Side-chain preferences of a nanobody designed against a PadR domain

A helical glycine, with no side chain to cover its backbone, sat between a proline and a valine in the site studied here. It belonged to the target, a transcription regulator PadR N-terminal domain-containing protein from Alphaproteobacteria. All structures and binding changes were computed rather than measured, and reflect how a predictive model rated each mutant's interface.

Target sequence: MGGRHGHGRGGMGRRGGRPLGHGDLRLLILSLINETPRHGYDLIQEIETRTGGTYKPSPGVIYPALEIIQDLGLAEVRTEDGKKTFHITDEGKAELEREAATVSAIHERLADLLRAEADVDPTDVRTAMHRLRHAIIKTVRHNMANEARQRRIVEILNAAKDEIDSLD

Starting nanobody sequence: QLQLVETGGGLVKPGGSLRLSCVVSGFTYNVVADAWVRQAPGKELEWVSDIDLDDGKTYYADSVKGRFTISTDNAKNTLYLQMSSLKPEDTAVYYCARIAREGSDPELYWGQGTQVTVSS

Co-folded model of the target and the binder:
């Protein structure tokens, strides 16, 4: 029941569109810091980018969520080069495993928002990159331990890089 | 040195109203947002509402939208939560929080909380 009704995303123009319930937001945050440690503003930017700009969580929802995740022992903060970076803990990784179906559904919902936004602006390179990343992660996740598939993905990416480099 | 003090909690019957206040004292350079967060008995903390102090936009959890209103009085350095049509499930300790940039990273400052009990 935490999803958006009617996909009113296009008319919002505000951060107040809510594709995620509060518990889903915590799992999304954990999933993102599991990919790589991140600063709080980086989380806001990443979520905005993964939804094609249709959802930008406020600092007022993100920072309390980060405090809650830390209090639960699921994440920890480290100060690196004068900046606070959030790192997932072993318990946080266990939580993602316990909620794997929910985590997968959350990322599919974000990908759906991104796909719809790409239909609106097909020249948005940023959106195209996130669709590619999602496809790669989904393919690797469904074919874990398939080194031939992973090698093929790397070949495709290297060829795309070469082609982009040849543009003038 | 930054202190947030909530007042206005209490016992109220279903359908009633309360206005929570959060008086902020001390010095904060770059306030980014103020928020209300609550914790019902035996439950995890739940974000309720926030106000973005750059553009004044307000946001609400679905569970309270249409019933609660967040506002500020900058002259009194006070954050408010006007609660109406209160329900038993609104029973919780309510905390105010301020998000401010100290140096390069935002920091979150909590109040001590005020109890709201909605019961017959």
């Amino acid at each position: 029941m935490g999803g958006r009704h009617g996909h009113g995303r296009g008319g919002m123009g505000r951060r107040g569109g809510r594709p995620l319930g509060h518990g889903d937001l915590r799992l999304l945050i954990l999933s993102l810091i599991n990919e790589t440690p991140r600063h709080g503003y980086d989380l806001i930017q990443e979520i905005e980018t993964r939804t094609g700009g249709t959802y930008k969580p406020s600092p007022g929802v993100i920072y309390p969520a980060l405090e809650i995740i830390q209090d639960l022992g699921l994440a920890e903060v480290r100060t690196e080069d004068g900046k606070k970076t959030f790192h997932i803990t072993d318990e946080g990784k266990a939580e993602l495993e316990r909620e794997a179906a929910t985590v997968s559904a959350i990322h599919e919902r974000l990908a759906d928002l991104l796909r719809a936004e790409a239909d609106v602006d097909p020249t948005d390179v940023r959106t195209a990159m996130h669709r590619l990343r999602h496809a790669i992660i989904k393919t690797v996740r469904h074919n874990m331990a398939n080194e031939a598939r992973q090698r093929r993905i790397v070949e495709i990416l290297n060829a795309a890089k070469d082609e982009i480099d040849s543009l003038d | 040195q930054l202190q947030l003090v909530e007042t206005g909690g209490g016992l109220v019957k279903p359908g009633g109203s309360l206005r929570l206040s959060c008086v902020v004292s001390g010095f904060t350079y770059n306030v980014v947002a103020d928020a209300w967060v609550r914790q019902a008995p035996g439950k995890e903390l739940e974000w309720v509402s926030d106000i973005d102090l750059d553009d004044g936009k307000t946001y609400y959890a679905d569970s309270v939208k249409g019933r609660f209103t967040i506002s500020t009085d900058n002259a009194k350095n006070t954050l408010y939560l006007q609660m109406s049509s209160l329900k038993p499930e609104d029973t919780a300790v309510y905390y105010c929080a301020r998000i401010a940039r100290e140096g390069s990273d935002p920091e979150l400052y909590w109040g001590q909380g005020t109890q709201v009990t909605v019961s017959s």

Residues were numbered sequentially along each chain, not by an antibody scheme. In the starting model, the nanobody's framework met target H22, R26 and the helix from V61 to I68. Its CDR2 loop placed D50 against target S58 and the glycine, G60, while CDR3 reached target Y41, Y63 and K84. Each mutant was built on, and compared with, the best design so far, called the current lead.

The first mutant combined D54E and G56N in CDR2, where neither original residue had a steady target contact. Predicted affinity was higher, and both substitutions were kept. The new side chains also lacked steady contacts, although binder A33 now rested on target P59. Binder R101 lost its hydrogen bond to target Y41, and binder W110 its packing with target P64. These changes did not clearly explain the gain.

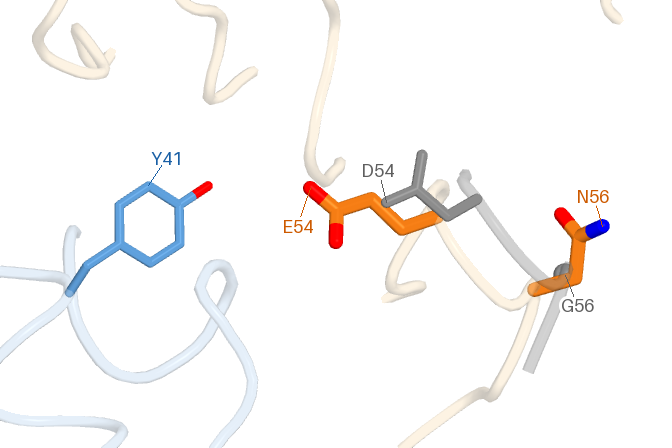
D54E and G56N near target Y41, with old side chains in gray, new ones in orange and target residues in blue. Throughout, dashed lines are the polar contacts of just the one model drawn; the text follows the consensus of the predictions, so the two can differ.

D52L and L108M replaced a CDR2 aspartate that grazed target S58 and P59 and a CDR3 leucine that lay against target Y63 and P64. The pair was predicted to be severely damaging and was discarded. The model could not place this mutant reliably, leaving no contacts to interpret.

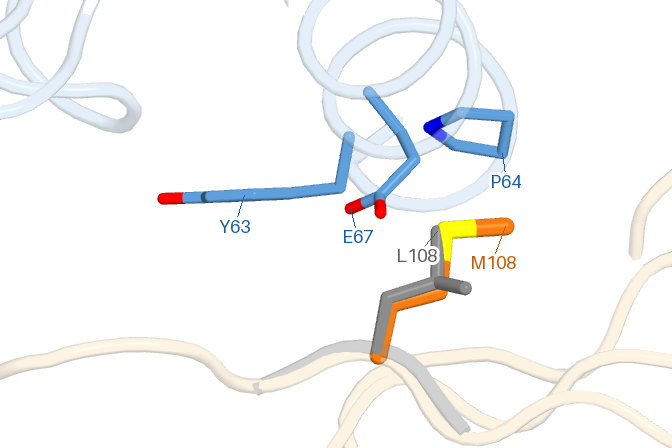
L108M beside target Y63, P64 and E67, with the mutant overlaid on the earlier design's pose.

A35S changed a CDR1 alanine lightly touching target G60, and came with E54V, at a position without a steady partner. This mutant greatly underperformed the current lead in silico. No dependable pose emerged. A hydroxyl may have been awkward beside the glycine, but the valine could equally have been responsible.

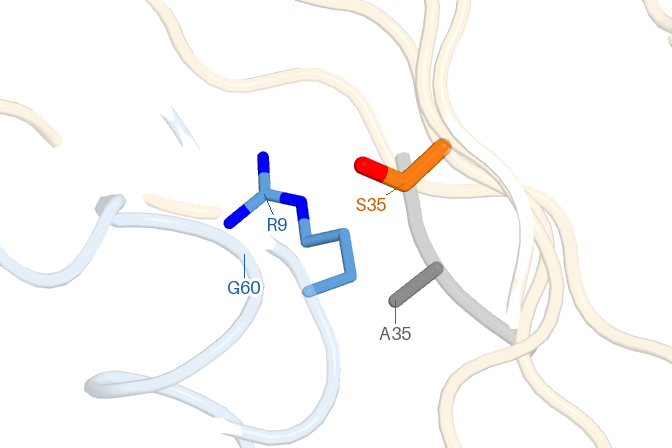
A35S with target R9 and G60.

Y59N replaced a CDR2 tyrosine that leaned on target S58. The modelled interaction got stronger, and this mutant became the current lead. The asparagine only brushed S58, suggesting that a small polar group suited this target loop better than a bulky ring.

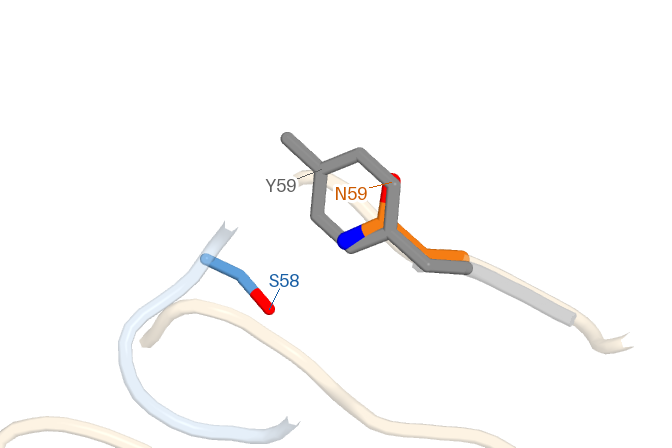
Y59N beside target S58.

In CDR1, A33H altered the alanine resting on target P59. Predicted affinity was far lower, so alanine stayed. The mutant's placement was uncertain, but an imidazole ring may not have fitted where a methyl group met the proline.

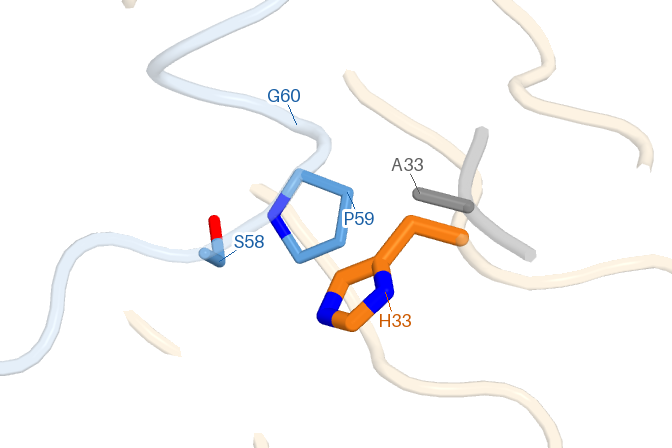
A33H with target S58, P59 and G60.

A33P changed the same alanine and its contact with target P59. It was expected to hurt badly and was dropped. Again, no reliable pose was found. Proline removes a backbone hydrogen-bond donor and restricts the chain, so the two results suggested a need for both small size and an ordinary backbone.

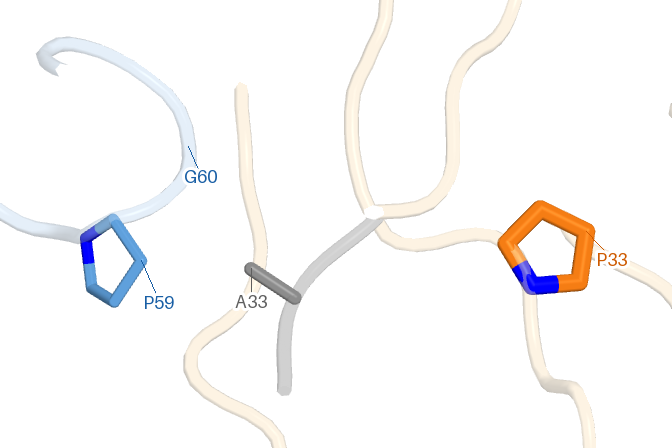
A33P near target P59 and G60, superimposed on the earlier design's pose.

D50I removed the aspartate that hydrogen-bonded to target S58 and covered G60, while L108I reshaped the leucine touching target Y63, P64 and E67. The modelled interaction got much weaker, and neither was retained. The complex could not be modelled with confidence. Isoleucine's side chain cannot hydrogen-bond to serine, a plausible cause, though the altered branching at position 108 may also have mattered.

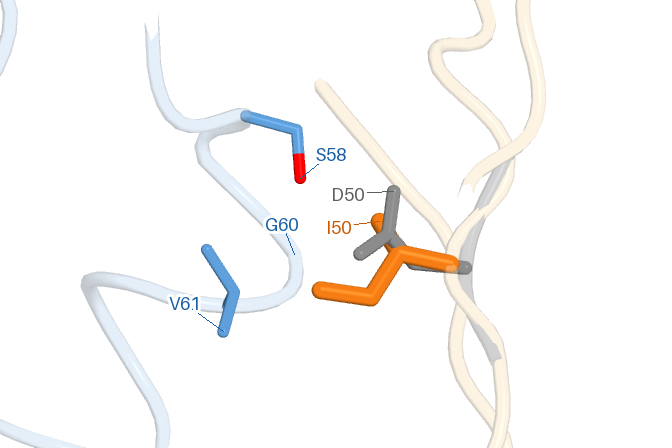
D50I with target S58, G60 and V61, laid onto the earlier design's pose.

D55E lengthened a CDR2 aspartate that had no lasting target contact. The substitution was predicted to be advantageous and joined the current lead. Binder E55 lay against target K56 and formed a salt bridge with it, while binder E54 gained packing and a hydrogen bond with target Y41. The extra methylene probably brought the carboxylate within reach of the lysine, and may have settled the neighboring residue too.

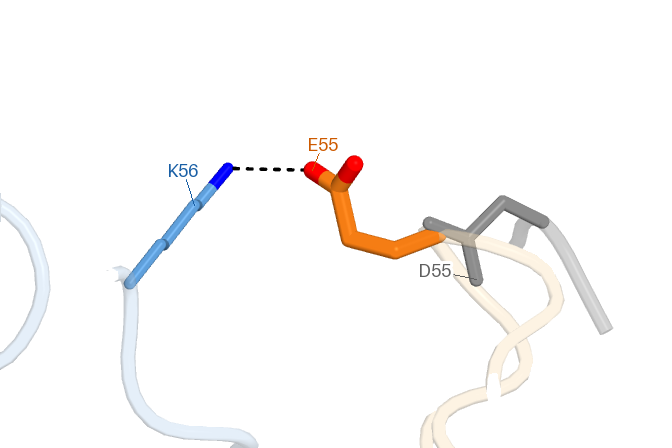
D55E beside target K56.

D52S and E54S shortened two CDR2 acids, the first packed against target S58 and the second packed and hydrogen-bonded to target Y41. Predicted affinity was much lower, and both acids were kept. Binder S52 only skimmed target S58 and P59, and binder S54 just reached P59, although binder D62 gained a salt bridge with target R18. The serines were probably too short, but their effects could not be separated.

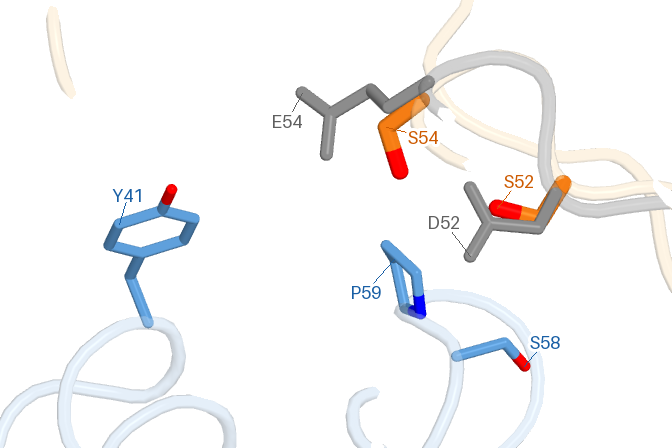
D52S and E54S with target Y41, S58 and P59.

N59Y restored tyrosine where asparagine brushed target S58, and P106N replaced a CDR3 proline nestled against target Y41 and Y63. In silico, the mutant underperformed by a wide margin and was set aside. The pose shifted. Binder Y59 met target R9 and S58, binder N106 packed and hydrogen-bonded with target Y63, and binder S104 reached target K83. Binder positions 54, 101 and 106 all lost contact with target Y41, which likely outweighed those gains.

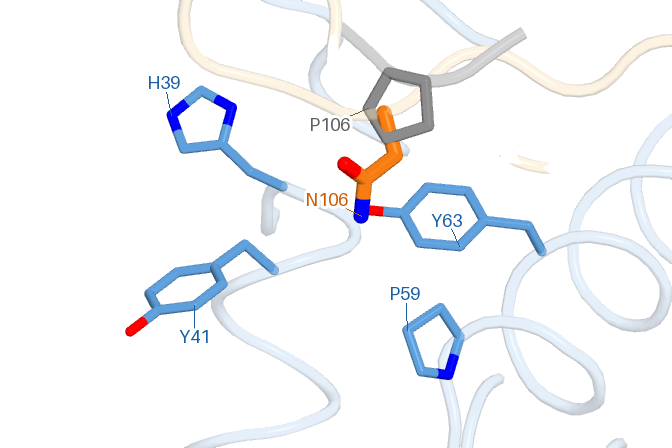
P106N among target H39, Y41, P59 and Y63.

N59Y was then made alone, again replacing the light contact with target S58. The modelled interaction got weaker, and asparagine remained. The tyrosine packed against S58, but binder E54 lost its hold on target Y41, so the ring may have disturbed the seating of CDR2. The loss was smaller than in the double mutant, implying that P106N had added a penalty.

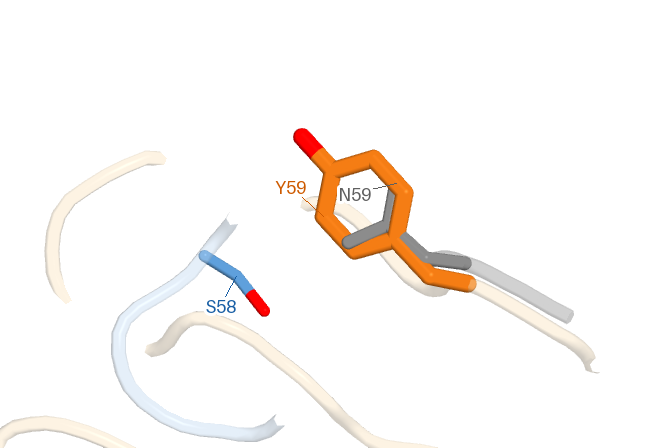
N59Y beside target S58.

D50E extended the aspartate that hydrogen-bonded to target S58 and lay over G60. Although chemically conservative, it was predicted to be highly damaging and was rejected. Glutamate kept both contacts and added target V61, and binder L108 gained packing with target Y63. However, binder E46 and E54 stopped packing against target H22 and Y41, respectively, and the salt bridge to target K56 broke. A longer side chain over the glycine probably pushed the surrounding surfaces out of register.

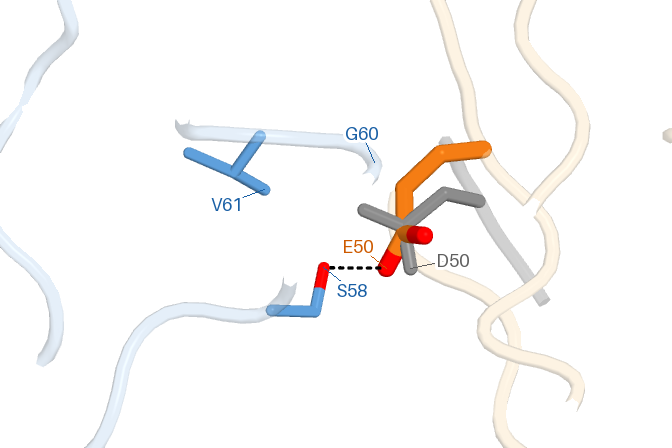
D50E with target S58, G60 and V61.

E55D shortened the glutamate paired with target K56, and R101V replaced a CDR3 arginine lying against target Y41. Together they were expected to hurt greatly, and the current lead stood. Neither new residue held a steady contact. In the shifted pose, binder I99 and L108 gained packing with target P64 and Y63, respectively, but binder D52 left target S58 and binder E54 left target Y41. Lost reach at either substituted position could have been the cause.

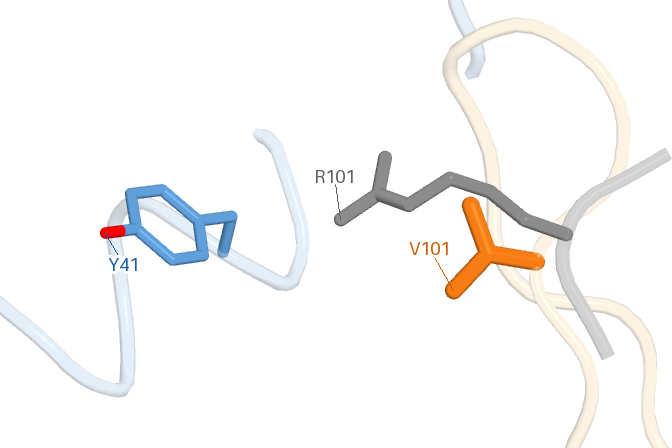
R101V near target Y41.

D50H put a ring in place of the aspartate contacting target S58 and G60. Predicted affinity was far lower, so aspartate was retained. Histidine kept the hydrogen bond and packed against target S58, G60 and V61, while the framework gained contacts with target P64, D71 and L72. Yet binder A33 left target P59, binder E46 left target H22, and binder L45 lost its backbone hydrogen bond to target R26. As with glutamate, added bulk seemed to displace contacts elsewhere.

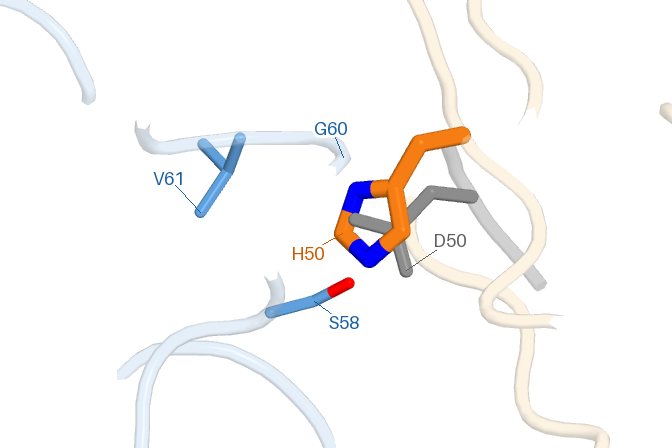
D50H with target S58, G60 and V61.

R101Y and L108F introduced aromatic rings into CDR3, where the arginine touched target Y41 and the leucine target P64 and E67. The modelled interaction got far weaker, and neither was adopted. Binder F108 added target Y63 to the leucine's contacts, but binder Y101 scarcely reached target Y41. The pose moved, costing the framework its backbone hydrogen bond to target R26 and its packing with target H22. One or both rings may have fitted poorly in the earlier orientation.

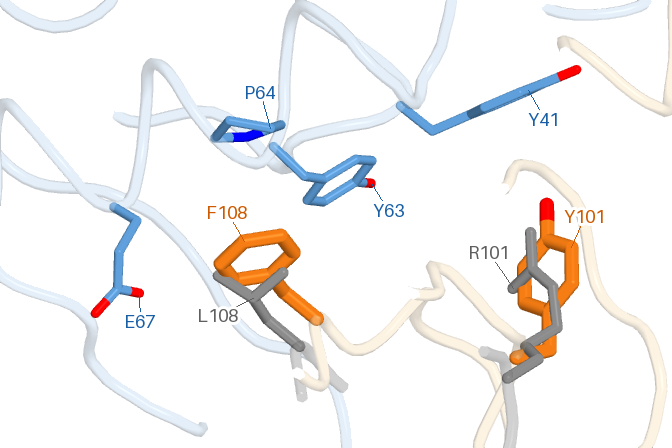
L108F and R101Y with target Y41, Y63, P64 and E67.

The best design overall carried D54E, D55E, G56N and Y59N, all in CDR2. It far outperformed the starting nanobody in silico, and its interface was predicted with confidence.

Final nanobody sequence: QLQLVETGGGLVKPGGSLRLSCVVSGFTYNVVADAWVRQAPGKELEWVSDIDLEENKTNYADSVKGRFTISTDNAKNTLYLQMSSLKPEDTAVYYCARIAREGSDPELYWGQGTQVTVSS

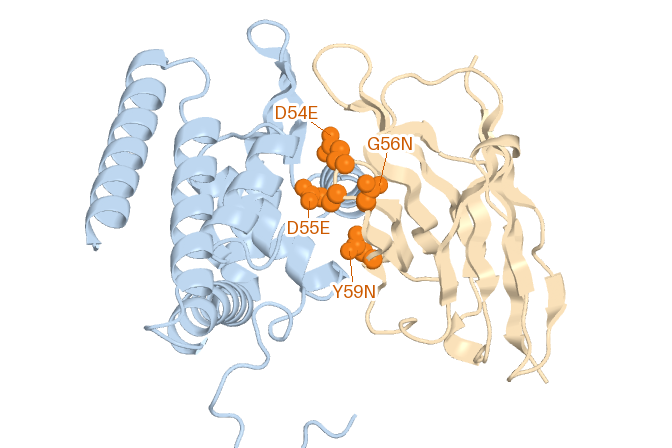
The final complex, with the target in pale blue, the binder in pale orange and side chains that differ from the start as orange spheres.

The predictions favored compact binder residues against target S58, P59 and G60: alanine at 33, aspartate at 50 and asparagine rather than tyrosine at 59. Farther out they favored reach, with glutamate at 55 pairing with target K56. Binder E54 bonded to target Y41, though its contribution was never isolated. The framework carried another part of the interface, with E44 and L45 holding target R26, and V37, W47 and W110 covering the target helix. In CDR3, I99, R101, P106 and L108 supplied packing around target Y41, Y63 and P64, while the acids D105 and E107 engaged target K84.

The predictions argued against larger residues at binder position 50, histidine or proline at 33, and probably asparagine at 106. On the weaker evidence of paired substitutions, they also favored leaving binder A35, D52, E54, R101 and L108 alone. Added local contacts were repeatedly disfavored when the mutant also loosened its hold on target R26, Y41 or K56.